Scientist: The target is a GNAT family acetyltransferase from the Terrabacteria group: MKLEMREDRAVLIDDEKVVAYCSFVEEKDVWMIEHTVVDEAYQGQGLAKKVFLKVVQEARKQGKKIVPICSYAIHQFEKDESLKDVLKG

Our starting design is a 64-residue minibinder: QYYYYSDSWEEYVYAYQYARRQRGRRAENFHAARLGGRRPEDIPVEEFRRFIRALFRYLFVNNQ

What is the site like?

Colleague: It spans strands, loops and a helix, mixing nonpolar and charged side chains. Every structure and binding outcome here is predicted, not measured.

Scientist: Suppose the binder carries R53H and N62W. Is it a poorer binder?

Colleague: No, it is predicted to be better. In helix 3, His53 replaces arginine's salt bridge to target Glu34 with a hydrogen bond and close packing. Trp62 rests against target Lys28, which asparagine only grazes. Either substitution could explain the gain, and this mutant becomes the working design.

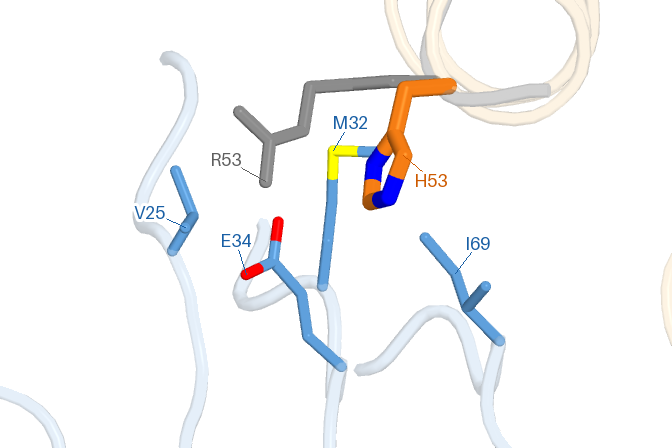
R53H, with the old side chain gray, the new one orange, and target Val25, Met32, Glu34 and Ile69 blue. The close-ups each come from a single predicted structure, whose polar contacts are dashed; the text counts only contacts that most of the models share.

Scientist: In which direction do Y4K and H53T push binding?

Colleague: Downward, in the prediction. Lys4, in the binder's opening loop, gains a salt bridge to target Glu40, but Thr53 loses histidine's hold on target Glu34, which may matter more.

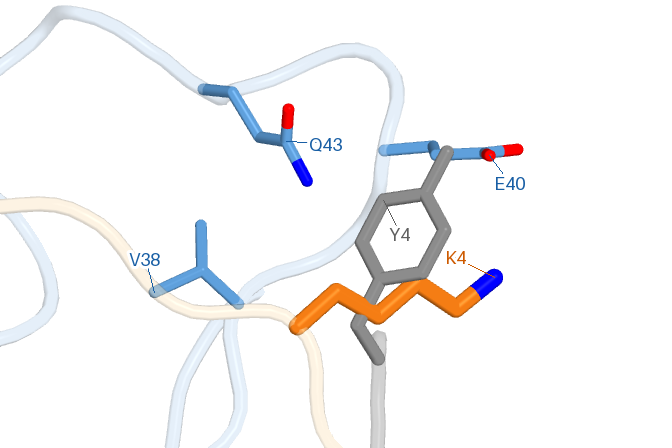
Y4K, superimposed, near target Val38, Glu40 and Gln43.

Scientist: In what direction, if any, do Y3Q and R57F move binding?

Colleague: Predicted binding falls. Position 3 only brushes the target either way. Phe57 keeps arginine's contact with target Glu27 but loses Met32, and Trp62 leaves target Lys28. Removing a positive charge beside Glu27 may also hurt.

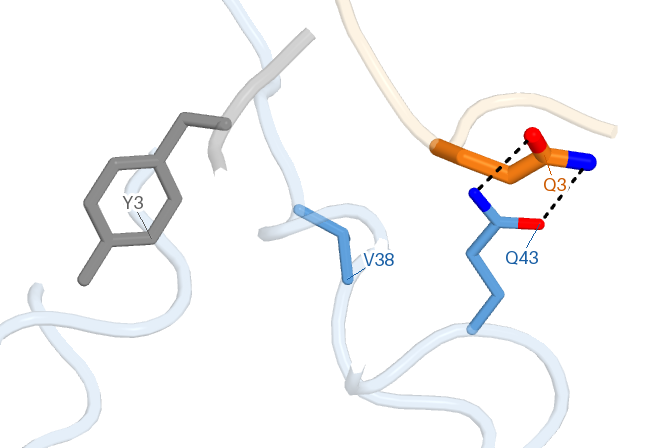
Y3Q, superimposed, near target Val38 and Gln43.

Scientist: Briefly, how do S6V and F60E change binding?

Colleague: They sharply erode predicted binding, leaving no reliable placement for the binder. Beforehand, loop residue Ser6 skims the target, while Phe60 lies against target Val67. A charge probably suits that nonpolar spot badly, though S6V may contribute.

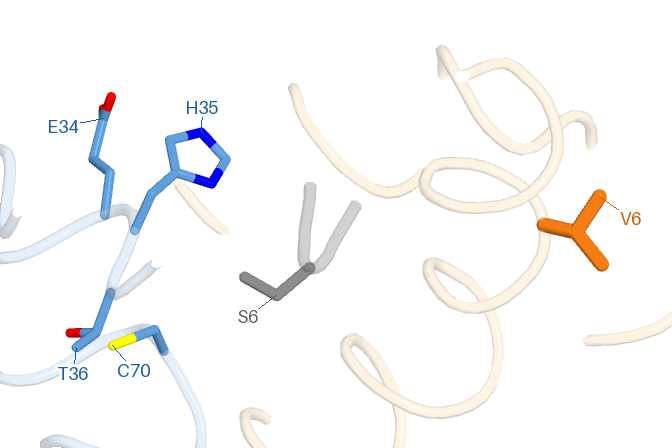
S6V, overlaid on the earlier pose, near target Glu34, His35, Thr36 and Cys70.

Scientist: How would binding shift with F60Y and V61L?

Colleague: It is expected to weaken. Tyr60 keeps target Val67 and adds Lys88, but binder positions 61 and 62 both lose target Lys28. Perhaps the larger side chains unsettle the end of helix 3.

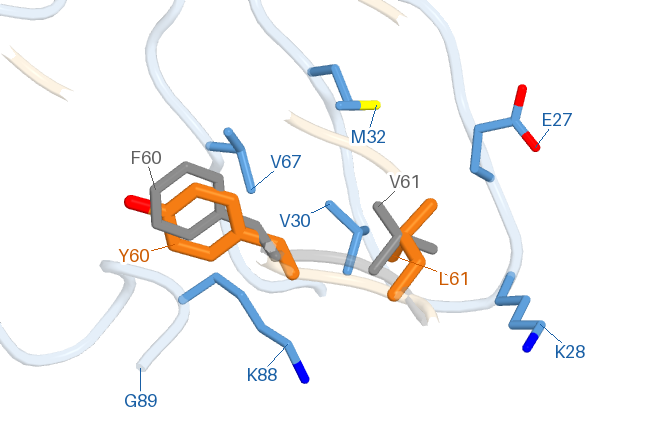
F60Y and V61L near target Glu27, Lys28, Val30, Val67 and Lys88.

Scientist: True or false: with R34L and H53Y, the binder falls behind the working design.

Colleague: False; it is predicted to bind better, and both substitutions carry forward. Tyr53 keeps the hydrogen bond to target Glu34 and reaches Ile69, plausibly suiting both with its hydroxyl and ring, although two helix 1 contacts lapse. Leu34, in helix 2, has no lasting target contact but could help indirectly.

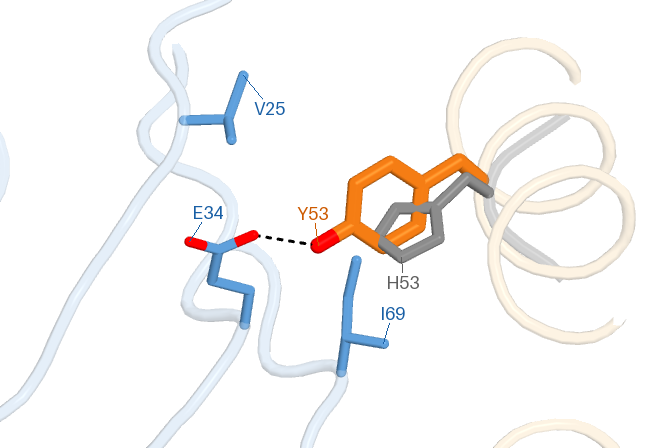
H53Y near target Val25, Glu34 and Ile69.

Scientist: Suppose R26E and F60Y are present. Is the binder poorer?

Colleague: Yes, poorer as modelled. Position 26, in helix 2, stays off the interface. Tyr60 again adds target Lys88, while binder Arg23 loses its hydrogen bond to the backbone of target Gly89. Both Tyr60 mutants lose ground, hinting that the hydroxyl is unhelpful.

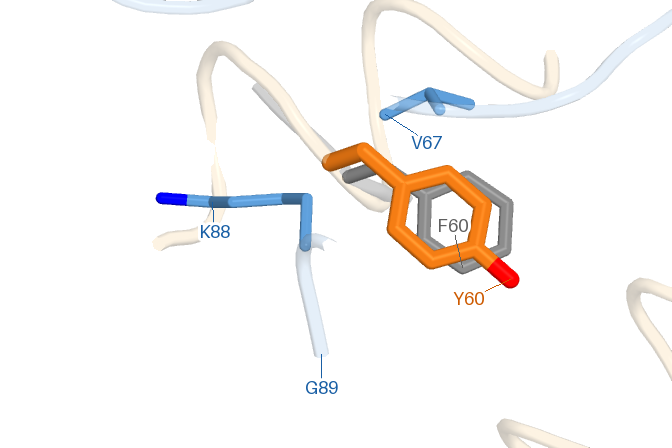
F60Y near target Val67, Lys88 and Gly89.

Scientist: Which way do Y3M and Y14D push binding?

Colleague: Nowhere much, by prediction, so neither is kept. Met3 trades target Ala48 and Tyr72 for Tyr21, Val37 and Asp39. In helix 1, Asp14 loses target Ile74 but hydrogen-bonds to Ser71. These exchanges may cancel.

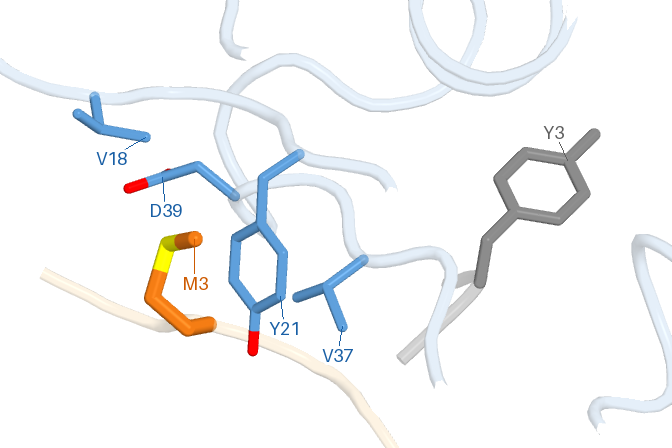
Y3M, superimposed, near target Val18, Tyr21, Val37 and Asp39.

Scientist: Where, if anywhere, do Y3W and V61S move binding?

Colleague: Far downward, in the prediction. Trp3 meets target Gln43 instead of Ala48 and Tyr72. Small, polar Ser61 gives up valine's contacts with target Glu27, Lys28 and Val30, and Phe60 leaves target Val67, suggesting that this end of the helix loosens.

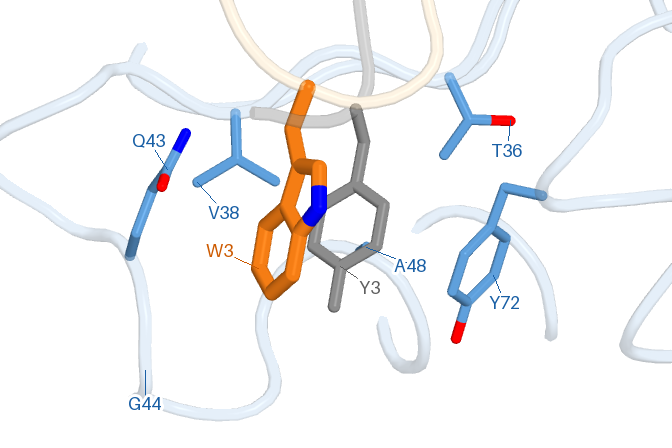
Y3W near target Gln43, Ala48 and Tyr72.

Scientist: What do Y53N and F60E do to binding?

Colleague: They severely weaken predicted binding, and no dependable pose emerges. The rings that meet target Glu34, Ile69 and Val67 are gone. Both Glu60 mutants fare this way, which casts suspicion on that charge without isolating it.

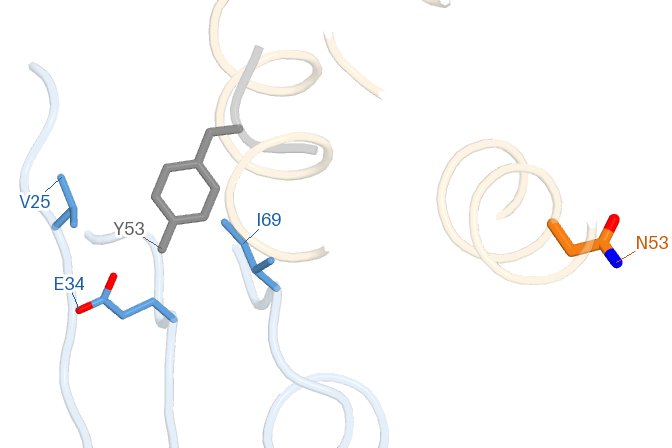
Y53N, overlaid on the earlier pose, near target Val25, Glu34 and Ile69.

Scientist: How would binding shift if the binder took on Y2H and Y3V?

Colleague: It is expected to stay about level, so the working design stands. His2 loses only glancing contacts, and Val3 swaps target Ala48 and Tyr72 for Val37 and Val38. This loop seems adaptable.

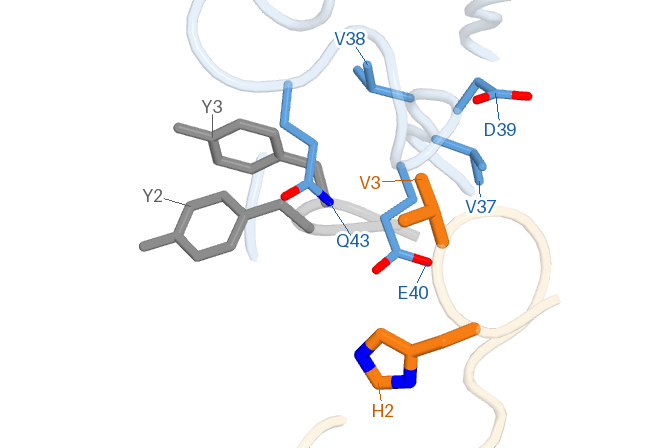
Y2H and Y3V, superimposed, near target Val37, Val38 and Gln43.

Scientist: True or false: with V45R and V61E, the binder binds less well.

Colleague: True, as predicted. Position 45, in helix 3, stays clear of the target. Glu61 loses valine's contacts, perhaps because an acid fits poorly beside target Glu27 and Val30. Trp62 engages those two, but Phe60 loses target Val67.

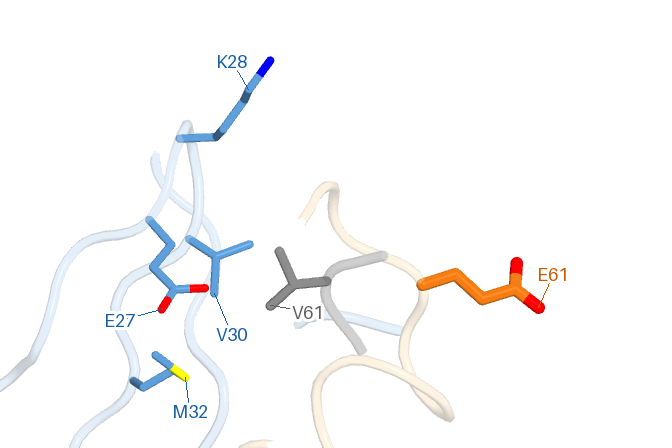
V61E near target Glu27, Lys28, Val30 and Met32.

Scientist: Suppose it carries H31L and F60I. Does it become a poorer binder?

Colleague: No, a better one by prediction, and this mutant becomes the working design. Ile60 retains target Val67, Val61 trades target Lys28 for Met32, and binder Tyr18 and Tyr53 settle against target Glu78 and Glu34 respectively. A compact nonpolar side chain may seat the helix better, though Leu31, off the interface in helix 2, could contribute.

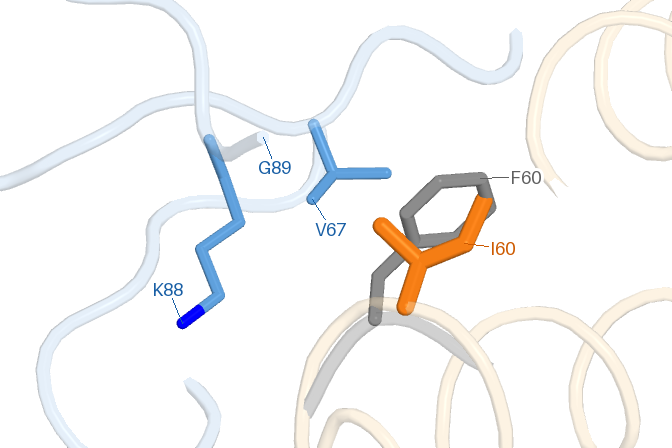
F60I near target Val67, Lys88 and Gly89.

Scientist: In which direction do E11L and I60V push binding?

Colleague: Steeply downward, as modelled, with no trustworthy pose. Leucine cannot reproduce the hydrogen bonds from Glu11, in helix 1, to the side chain and backbone of target Ser71. Val60 also offers less surface to target Val67. Either loss could be responsible.

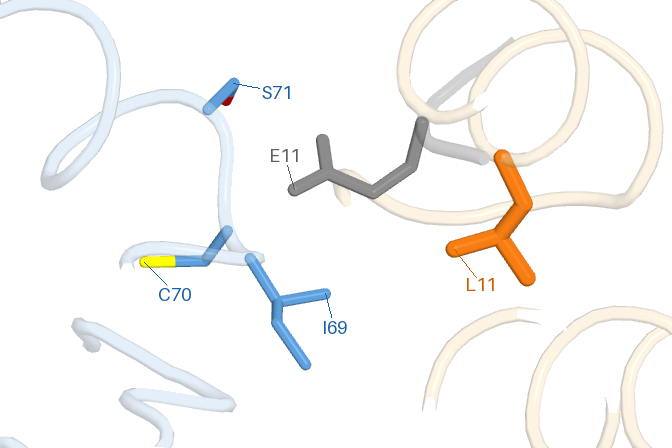
E11L, overlaid on the earlier pose, near target Ile69, Cys70 and Ser71.

Scientist: In what direction, if any, do I60W and V61E move binding?

Colleague: Computed binding drops. Trp60 keeps target Val67 and adds a hydrogen bond to the Lys88 backbone. However, Glu61 again disengages, and Arg57 no longer lies against target Glu27 and Met32. Those losses probably outweigh the new bond.

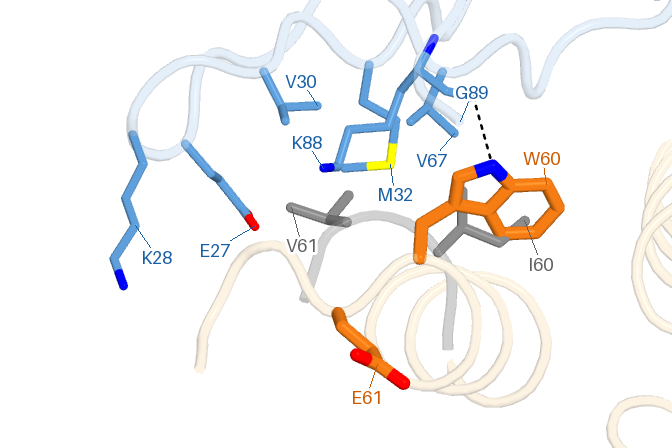
I60W and V61E near target Glu27, Val30, Met32, Val67 and Lys88.

Scientist: Explain briefly how Y53R and W62D change binding.

Colleague: They erode predicted binding. Arg53 forms a salt bridge with target Glu34 but loses Ile69. Asp62 forms one with target Lys28, giving up tryptophan's packing there and its hydrogen bond to target Glu27. Charge pairs, which compete with water, may not repay the loss of the rings.

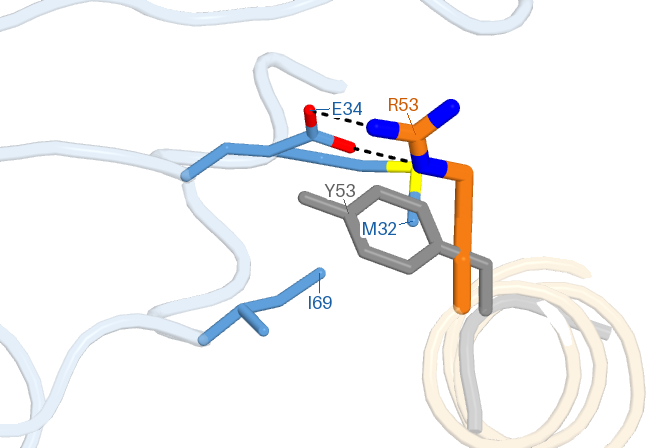
Y53R near target Met32, Glu34 and Ile69.

Scientist: How would binding shift with Q1E and V61I?

Colleague: It is expected to hold about steady, and neither is kept. Glu1, at the binder's tip, merely brushes target Tyr72. Ile61 preserves valine's contacts and adds target Lys28, while Ile60 loses target Val67, possibly an even trade.

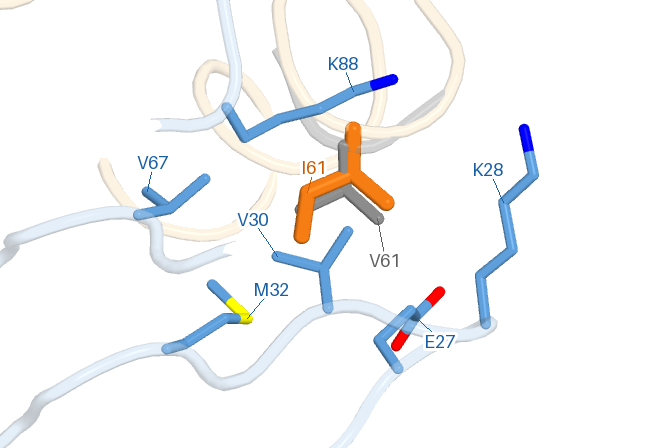
V61I near target Glu27, Lys28, Val30, Met32 and Val67.

Scientist: Which design is best overall?

Colleague: The one carrying H31L, R34L, R53Y, F60I and N62W, predicted to bind far better than the start: QYYYYSDSWEEYVYAYQYARRQRGRRAENFLAALLGGRRPEDIPVEEFRRFIYALFRYLIVWNQ

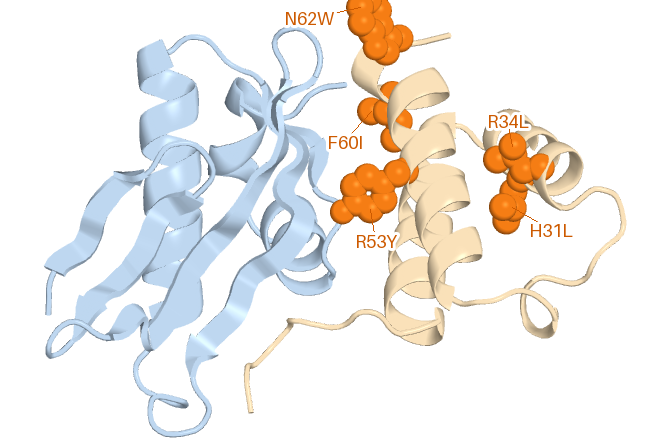
The final complex, with the target pale blue, the binder pale orange and the changed side chains as orange spheres.

Scientist: What does this target want from a binder?

Colleague: The predictions favor a helix 3 that fits closely against the target's strands. That means tyrosine at 53 to span target Glu34 and Ile69, Phe56 against target Val67 and Ile69, Arg57 paired with target Glu27, and tryptophan at 62 against target Lys28. Branched nonpolar residues suit the positions between: isoleucine at 60 for target Val67, and valine or isoleucine at 61 for target Val30 and Met32.

On helix 1, the favored design keeps Glu11 hydrogen-bonded to target Ser71, with Tyr18 and Arg21 meeting target Glu78. The binder's first three positions seem more forgiving. Because substitutions come in pairs, individual preferences are inferences, but the predictions discourage glutamate at 60 or 61, serine at 61, tyrosine or tryptophan at 60, short polar residues at 53, and trading the rings at 53 and 62 for salt bridges.